Side-chain replacements in a nanobody against a DUF4180 protein

The surface this nanobody covers is a largely helical face of a DUF4180 domain-containing protein from Hyphomonadaceae, where hydrophobic side chains lie among charged and polar ones. All structures and binding effects described here come from computation, and none from experiment.

Target sequence: MKIEQISGIRVAFVDTNGPPLKQEADALTLLGDMYGSEADWITIPAERLHPDMLDLSTRQFGLFLQKFMNYHARVAILGDTRAMAASSKPMADFIRESNRGQHVLFMPDRAALSARLAGA

Starting nanobody sequence: QVQLVESGGGLVQAGGSLRLSCGASGTDKFFLDMGWYRQASGKQRELVASISFFEETEYADSVKGRFTISRDNAKNTVYLQMNSLKPEDTAVYYCKAYGADDDSTEDYWGQGTQVTVSS

Residues are numbered sequentially along each chain, without an antibody numbering scheme. At the start, the nanobody's CDR1 loop lies against target Leu56, Arg59 and Phe94, CDR2 reaches from Gly62 and Met69 to Glu97 and Val104, and CDR3 meets Pro90 and Asp93. Each mutant is built from, and compared with, the current lead, initially the starting design. Replacements are always in the nanobody, and the residues they touch belong to the target.

What does F54V+S104I do? In CDR2, Phe54 rests against target Met69, Phe94, Glu97, Ser98 and Val104, while Ser104 in CDR3 only grazes Pro90.

Result: Predicted affinity falls sharply, and no reliable binding pose emerges. Valine may be too short to fill the space Phe54 occupies, although Ile104 could also contribute.

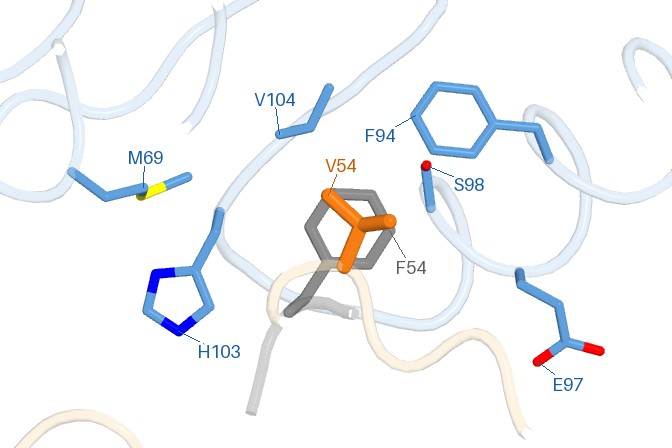
F54V near target Met69, Phe94 and Val104, with the old side chain gray, the new one orange and target residues blue, as in all close-ups. In every panel, a dashed line is a polar contact in that particular model; the description keeps to bonds found in a majority of the models.

How does E56N+Y98V fare? Glu56 in CDR2 brushes target Gly101, Gln102 and His103, and Tyr98 in CDR3 lies against Asp93 and hydrogen-bonds to it.

Result: The modelled interaction gets stronger, and this mutant becomes the current lead. Asn56 hydrogen-bonds to both the backbone and side chain of Glu97, whereas Val98 makes no lasting contact. Nanobody Leu32 trades Asp93 for Pro90. A neutral hydrogen-bond donor plausibly suits Glu97 better than another acid does, but neither replacement is tested alone.

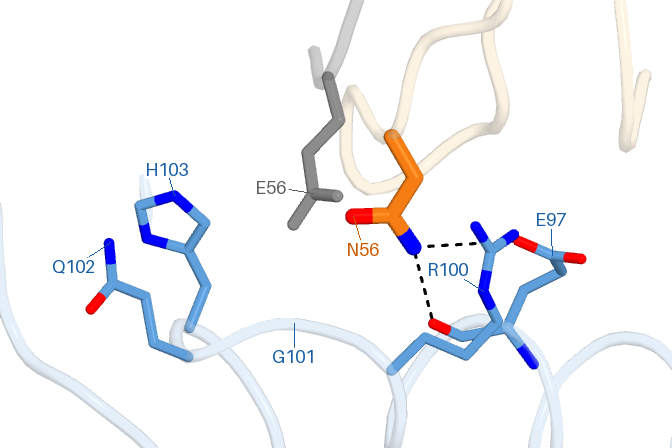
E56N beside target Glu97, Gly101 and His103.

What follows from F53R+F54G+N56R, all in CDR2? Phe53 touches target Gly62, Met69 and Phe94, Phe54 touches Phe94, Glu97, Ser98 and Val104, and Asn56 bonds to Glu97.

Result: This mutant underperforms badly in silico, with no dependable pose. Removing both rings probably strips away much of the loop's hydrophobic contact.

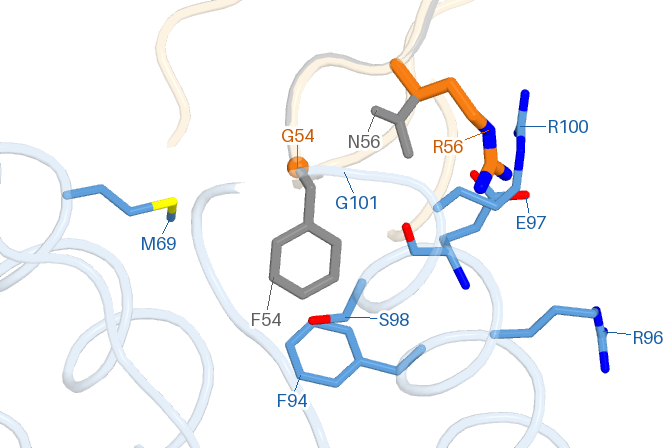
F54G and N56R overlaid on the current lead's pose, near target Phe94, Glu97 and Arg100.

What about L32D+S52L+N56S? Leu32 in CDR1 contacts target Pro90 and Phe94, while Ser52 and Asn56 in CDR2 both meet Glu97.

Result: The combination is predicted to impair binding severely, and its placement is uncertain. One likely cost is putting a charged aspartate on a nonpolar patch close to acidic Asp93, though the other replacements may matter too.

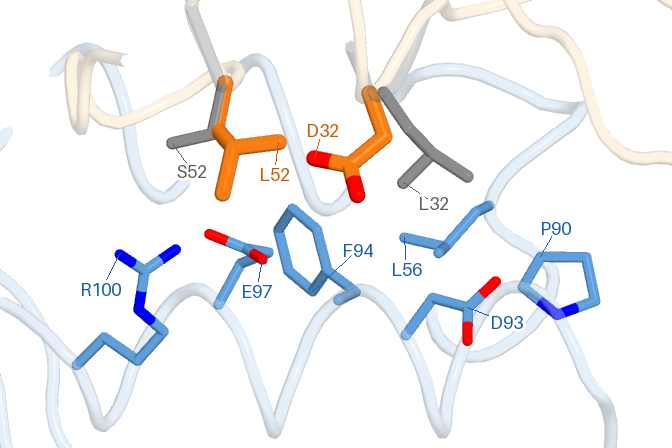
L32D and S52L overlaid on the current lead's pose, near target Pro90, Phe94 and Glu97.

What happens with F54P alone? Phe54 sits against target Phe94, Glu97, Ser98 and Val104.

Result: The modelled interaction gets much weaker. Pro54 reaches only Met69 and Val104, the nanobody shifts, and its Leu32, Ser52 and Phe53 each lose contact with part of the surface. Proline's short reach and constrained backbone could both be responsible.

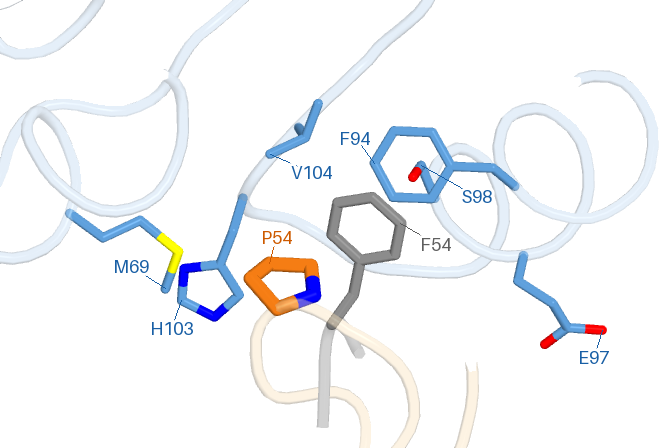
F54P among target Met69, Phe94 and Val104.

How does CDR1 respond to F30L+L32S? Phe30 lies across target Leu56, Arg59, Gly62 and Phe94, and Leu32 covers Pro90 and Phe94.

Result: Predicted affinity drops steeply, and the model finds no convincing pose. Both side chains shrink and one turns polar, which probably leaves Phe94 poorly covered.

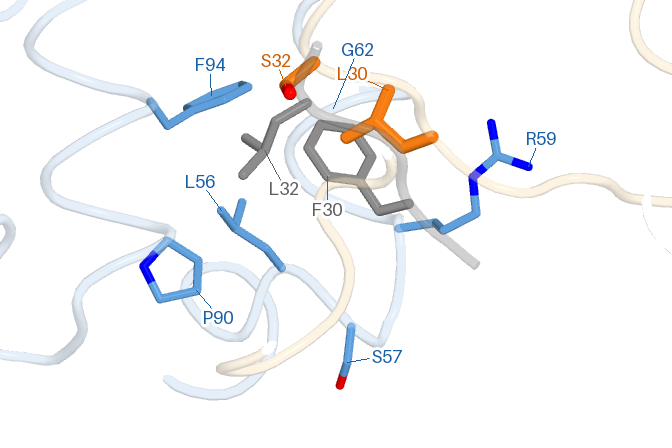
F30L and L32S near target Leu56, Arg59, Pro90 and Phe94.

What is the effect of F54L? It replaces the ring that touches target Phe94, Glu97, Ser98 and Val104.

Result: Predicted affinity is essentially unchanged, and the current lead stays. Leu54 contacts Met69, Phe94 and Val104, while nanobody Phe53 lets go of Met69. Given the valine and proline mutants, this site seems to need hydrophobic reach more than an aromatic ring.

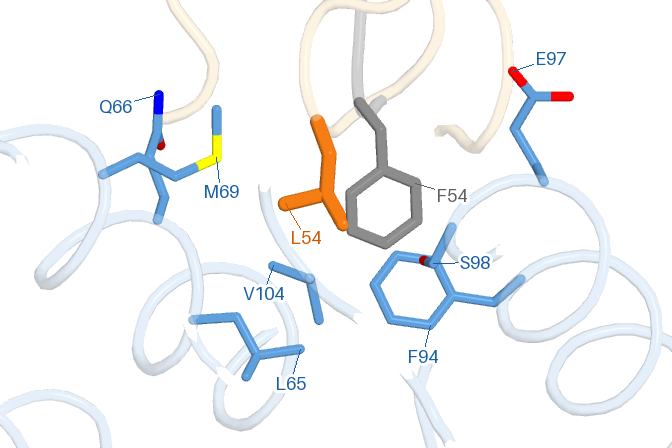
F54L among target Met69, Phe94 and Val104.

What does S104Y do in CDR3? Ser104 makes only glancing contact with target Pro90.

Result: The mutant performs about as well as the current lead in silico and is not carried forward. Tyrosine also just skims Pro90, so its extra bulk apparently finds little to engage.

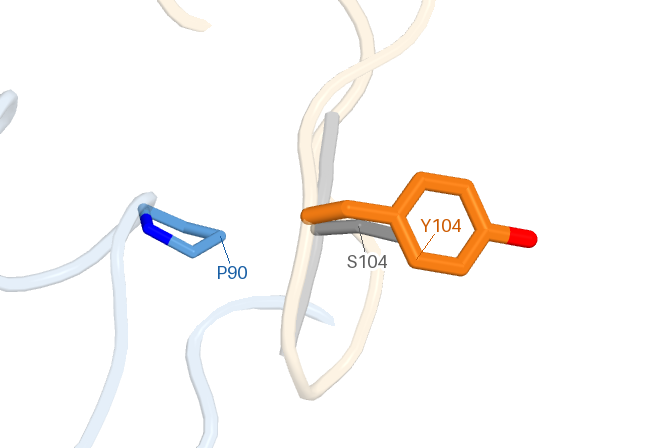
S104Y near target Pro90.

How does F53I fare? Phe53 lies against target Gly62, Met69 and Phe94.

Result: This single replacement is predicted to impair binding greatly, leaving no trustworthy pose. Hydrophobicity alone is evidently not enough. Glycine has no side chain, so Gly62 may offer a flat spot that suits a ring better than branched isoleucine.

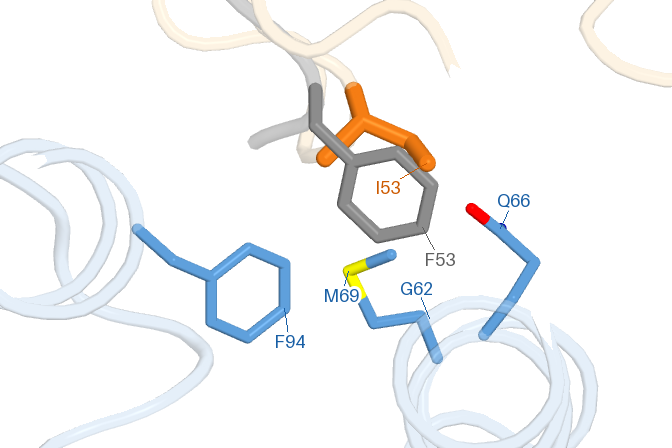
F53I near target Gly62, Met69 and Phe94.

What comes of L32P+F54Y+N56R? Leu32 touches target Pro90 and Phe94, Phe54 lies between Phe94 and Val104, and Asn56 bonds to Glu97.

Result: The modelled interaction gets far weaker. Tyr54 hydrogen-bonds to Ser98, and Arg56 forms a salt bridge with Glu97, though it also approaches positively charged Arg100. Pro32 has no stable contact, and nanobody Phe30 leaves Gly62. Disruption of CDR1 may outweigh the new polar bonds.

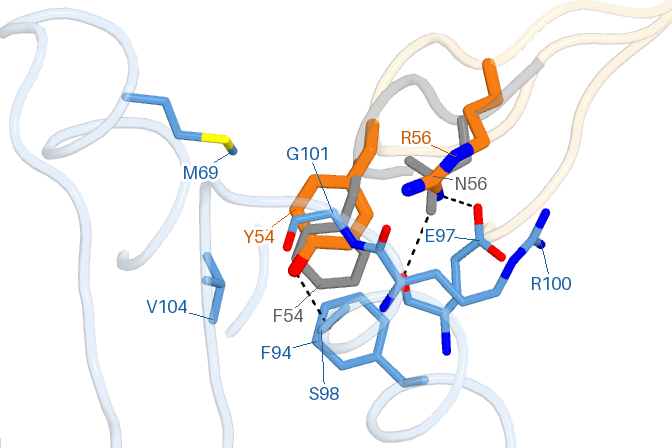
F54Y and N56R near target Glu97, Ser98 and Arg100.

What about S52N+T105I? Ser52 rests on target Glu97, and Thr105 in CDR3 on Pro90.

Result: Predicted affinity falls. Asn52 hydrogen-bonds to Glu97 and Ile105 touches Lys89 as well as Pro90, but nanobody Leu32 loses Pro90. These contacts do not clearly explain the decline.

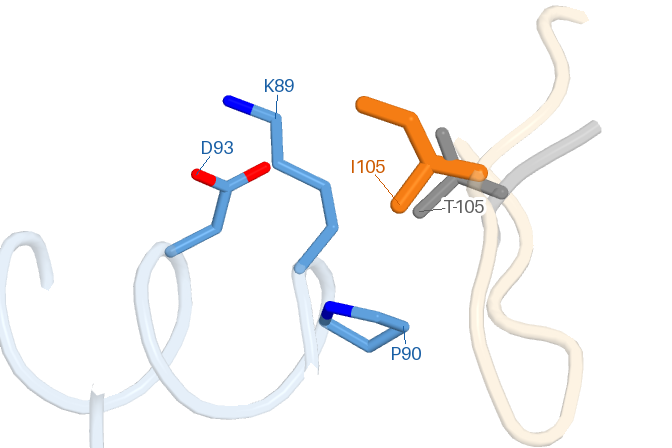
T105I beside target Lys89, Pro90 and Asp93.

What does F53R+N56D do? Phe53 contacts target Gly62, Met69 and Phe94, and Asn56 hydrogen-bonds to Glu97.

Result: The mutant underperforms by a wide margin in silico and has no reliable pose. Arginine would bring charge onto a nonpolar patch and aspartate would face acidic Glu97, so either could be at fault.

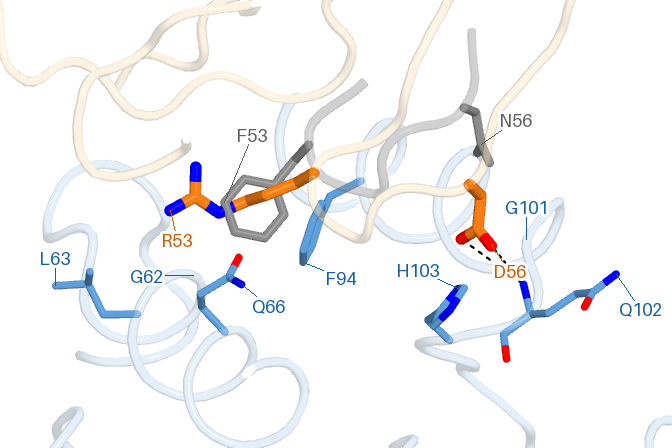
F53R and N56D near target Gly62, Phe94 and His103.

How does L32P+F53Y+D103G compare? Leu32 and Phe53 both touch target Phe94, while Asp103 in CDR3 skims the stretch from Ser87 to Pro90.

Result: Predicted affinity falls a long way, and the pose cannot be trusted. Disturbing two neighbors of Phe94 at once seems a likelier cause than losing the peripheral aspartate.

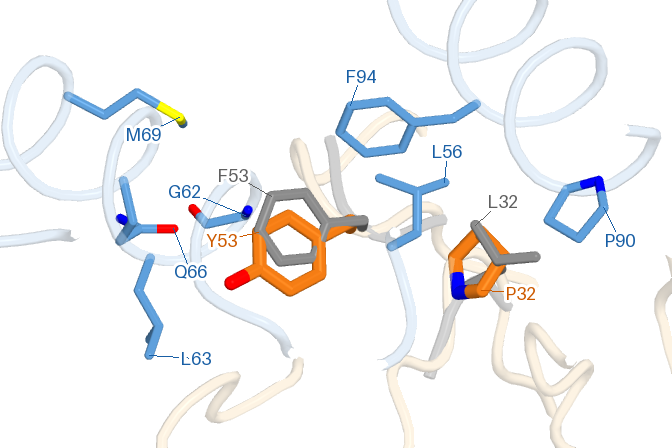
F53Y and L32P near target Gly62, Pro90 and Phe94.

What happens with D102E? Asp102 in CDR3 lightly touches target Asp55, Ser57, Ser88 and Pro90.

Result: The replacement is predicted to improve binding, making this mutant the current lead. The longer Glu102 lies against Asp55. Added contact may help, but both residues are negatively charged, so the reason for the gain is unclear.

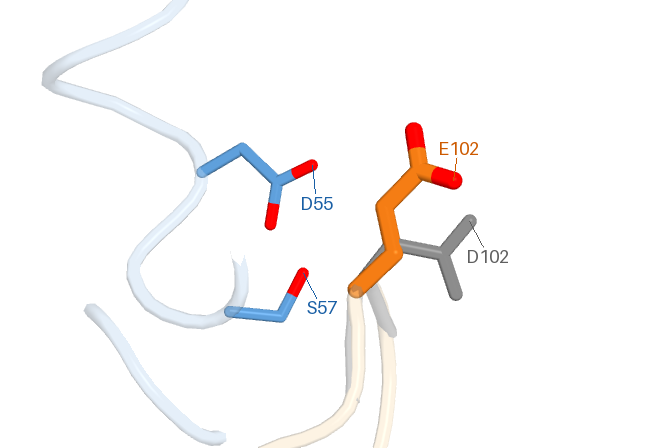
D102E near target Asp55 and Ser57.

What follows from S52F+F54L+V98Y? Ser52 touches target Glu97, Phe54 touches Phe94, Glu97, Ser98 and Val104, and Val98 has no consistent partner.

Result: This mutant outperforms the current lead in silico and takes its place. Phe52 covers Phe94, Glu97 and Ser98, Leu54 settles against Leu65, Met69, Phe94 and Val104, and the restored Tyr98 hydrogen-bonds to Asp93 again. Nanobody Phe53 gains Leu63, and Glu55 gains Met69. Since F54L alone was neutral earlier, the benefit probably comes from Phe52, Tyr98 or the replacements acting together.

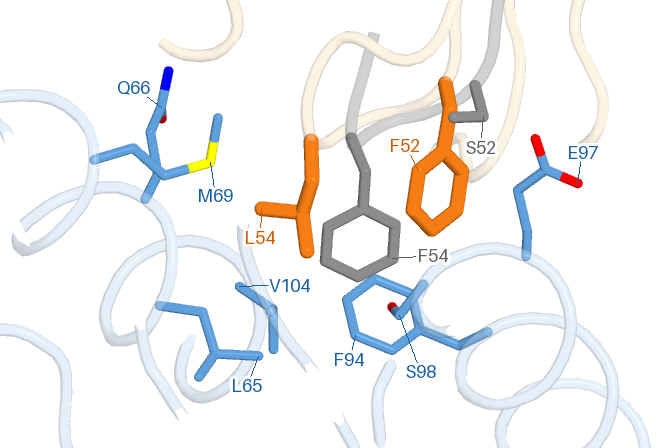
F54L and S52F near target Leu65, Met69, Phe94 and Glu97.

What is the effect of F52V+F53Y? Phe52 covers target Phe94, Glu97 and Ser98, and Phe53 now lies on Gly62 and Leu63.

Result: The modelled interaction gets much weaker. Val52 scarcely reaches Glu97, Tyr53 hydrogen-bonds to the backbone of Gly62 and Leu63, and the pose moves. Nanobody Phe30 loses Gly62, and Asn56 loses its bond to the Glu97 side chain. Reduced bulk at 52 and the added hydroxyl may both unsettle the fit.

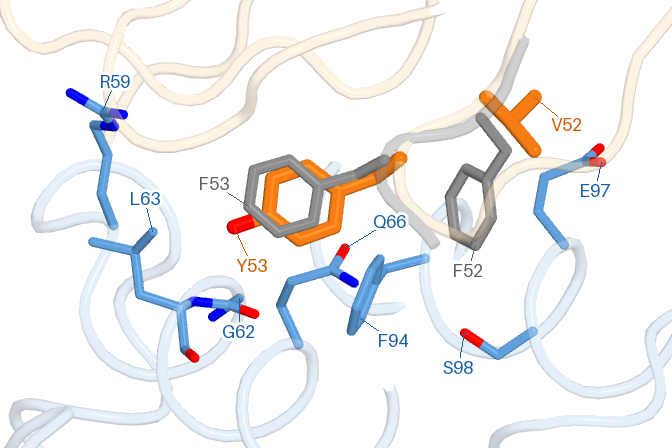
F53Y and F52V near target Gly62, Leu63, Phe94 and Glu97.

What about F30M+F53Y+D103G? Phe30 spans target Leu56, Ser57, Arg59, Gly62 and Phe94, Phe53 meets Gly62 and Leu63, and Asp103 brushes Ser87 through Pro90.

Result: Predicted affinity falls heavily. Met30 misses Ser57 and Arg59, Gly103 stays peripheral, and Tyr53 makes the same backbone bonds as before. The bond from Asn56 to the Glu97 side chain disappears again, suggesting that accommodating the hydroxyl costs contacts elsewhere, though F53Y is never tested alone.

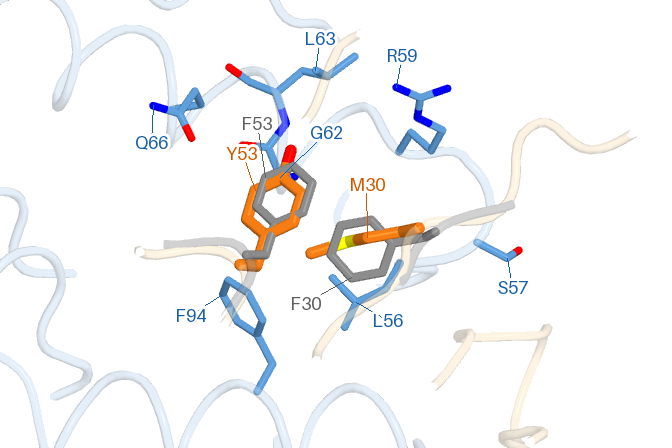
F30M and F53Y near target Leu56, Arg59, Gly62 and Leu63.

How does T105W fare? Thr105 rests against target Lys89 and Pro90.

Result: Tryptophan is predicted to impair binding markedly. It keeps both partners and adds Asp93, but nanobody Tyr98 no longer lies against Asp93 and Phe30 loses Gly62. The large ring probably crowds out better contacts.

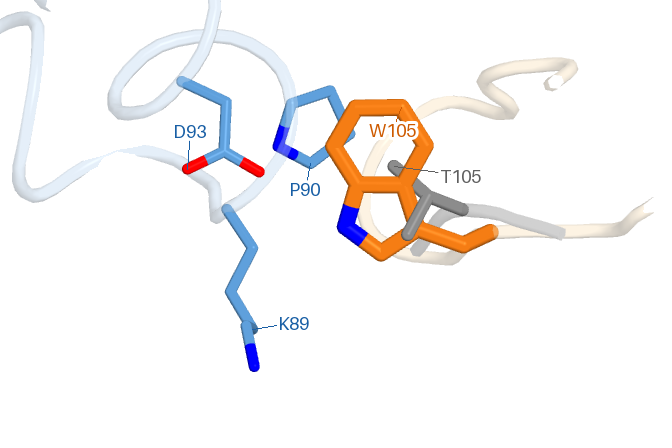
T105W beside target Lys89, Pro90 and Asp93.

What does F52G+L54F+D103N do? Phe52 covers target Phe94, Glu97 and Ser98, Leu54 contacts Leu65, Met69, Phe94 and Val104, and Asp103 grazes Ser87 through Pro90.

Result: The mutant substantially underperforms in silico. Gly52 hardly meets Glu97, whereas Phe54 keeps leucine's partners and adds Ser98, and Asn103 remains marginal. Phenylalanine served at 54 in earlier leads, so losing the ring at 52 is the likeliest cause.

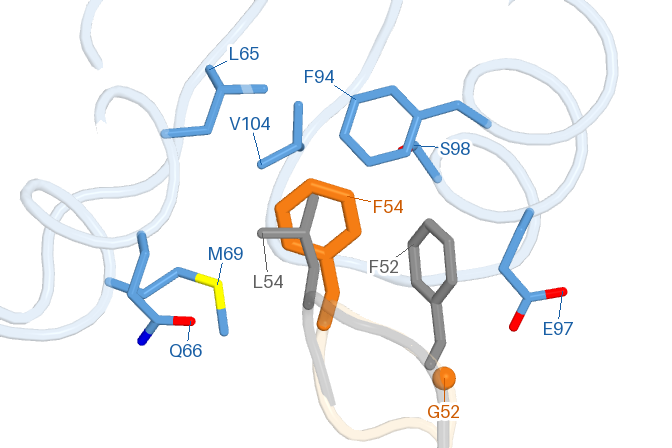
L54F and F52G near target Met69, Phe94, Glu97 and Ser98.

The best design overall is the lead produced by S52F+F54L+V98Y. It differs from the start by S52F+F54L+E56N+D102E, with Tyr98 restored. Its modelled interface is confident, and its predicted binding is much stronger than the starting design's.

Final nanobody sequence: QVQLVESGGGLVQAGGSLRLSCGASGTDKFFLDMGWYRQASGKQRELVASIFFLENTEYADSVKGRFTISRDNAKNTVYLQMNSLKPEDTAVYYCKAYGADEDSTEDYWGQGTQVTVSS

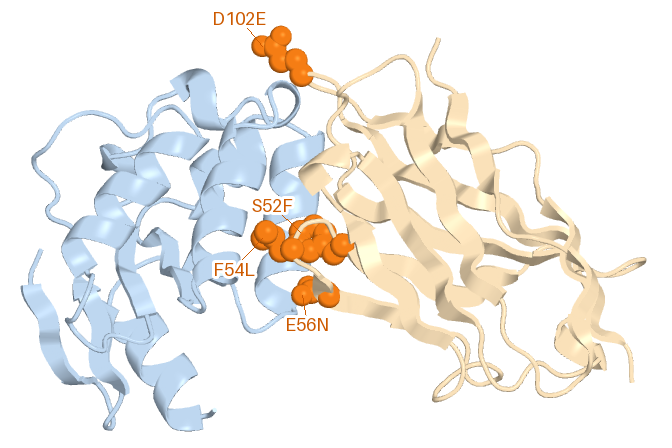
The final complex, with the target pale blue, the nanobody pale orange and side chains that differ from the start as orange spheres.

What does this target want from a binder? The predictions favor hydrophobic cover on and around target Phe94, supplied by nanobody Phe30, Leu32, Phe52, Phe53 and Leu54. Position 53 does best with phenylalanine over Gly62, and position 54 accepts leucine or phenylalanine toward Met69 and Val104. Support for the choices at 30, 32 and 52 is less direct, since they change only in combinations.

Around that core, the predictions favor neutral hydrogen-bonding side chains, with nanobody Asn56 at target Glu97, Tyr98 at Asp93, and framework Asn73 and Asn76 at Gln66 and Arg59. They also prefer a modest threonine at 105 beside Pro90 and, for unclear reasons, glutamate over aspartate at 102. They argue against small, charged or proline residues in the hydrophobic cluster, isoleucine or tyrosine at 53, and tryptophan at 105. In these models, a new hydrogen bond or salt bridge does not make up for disturbing the core.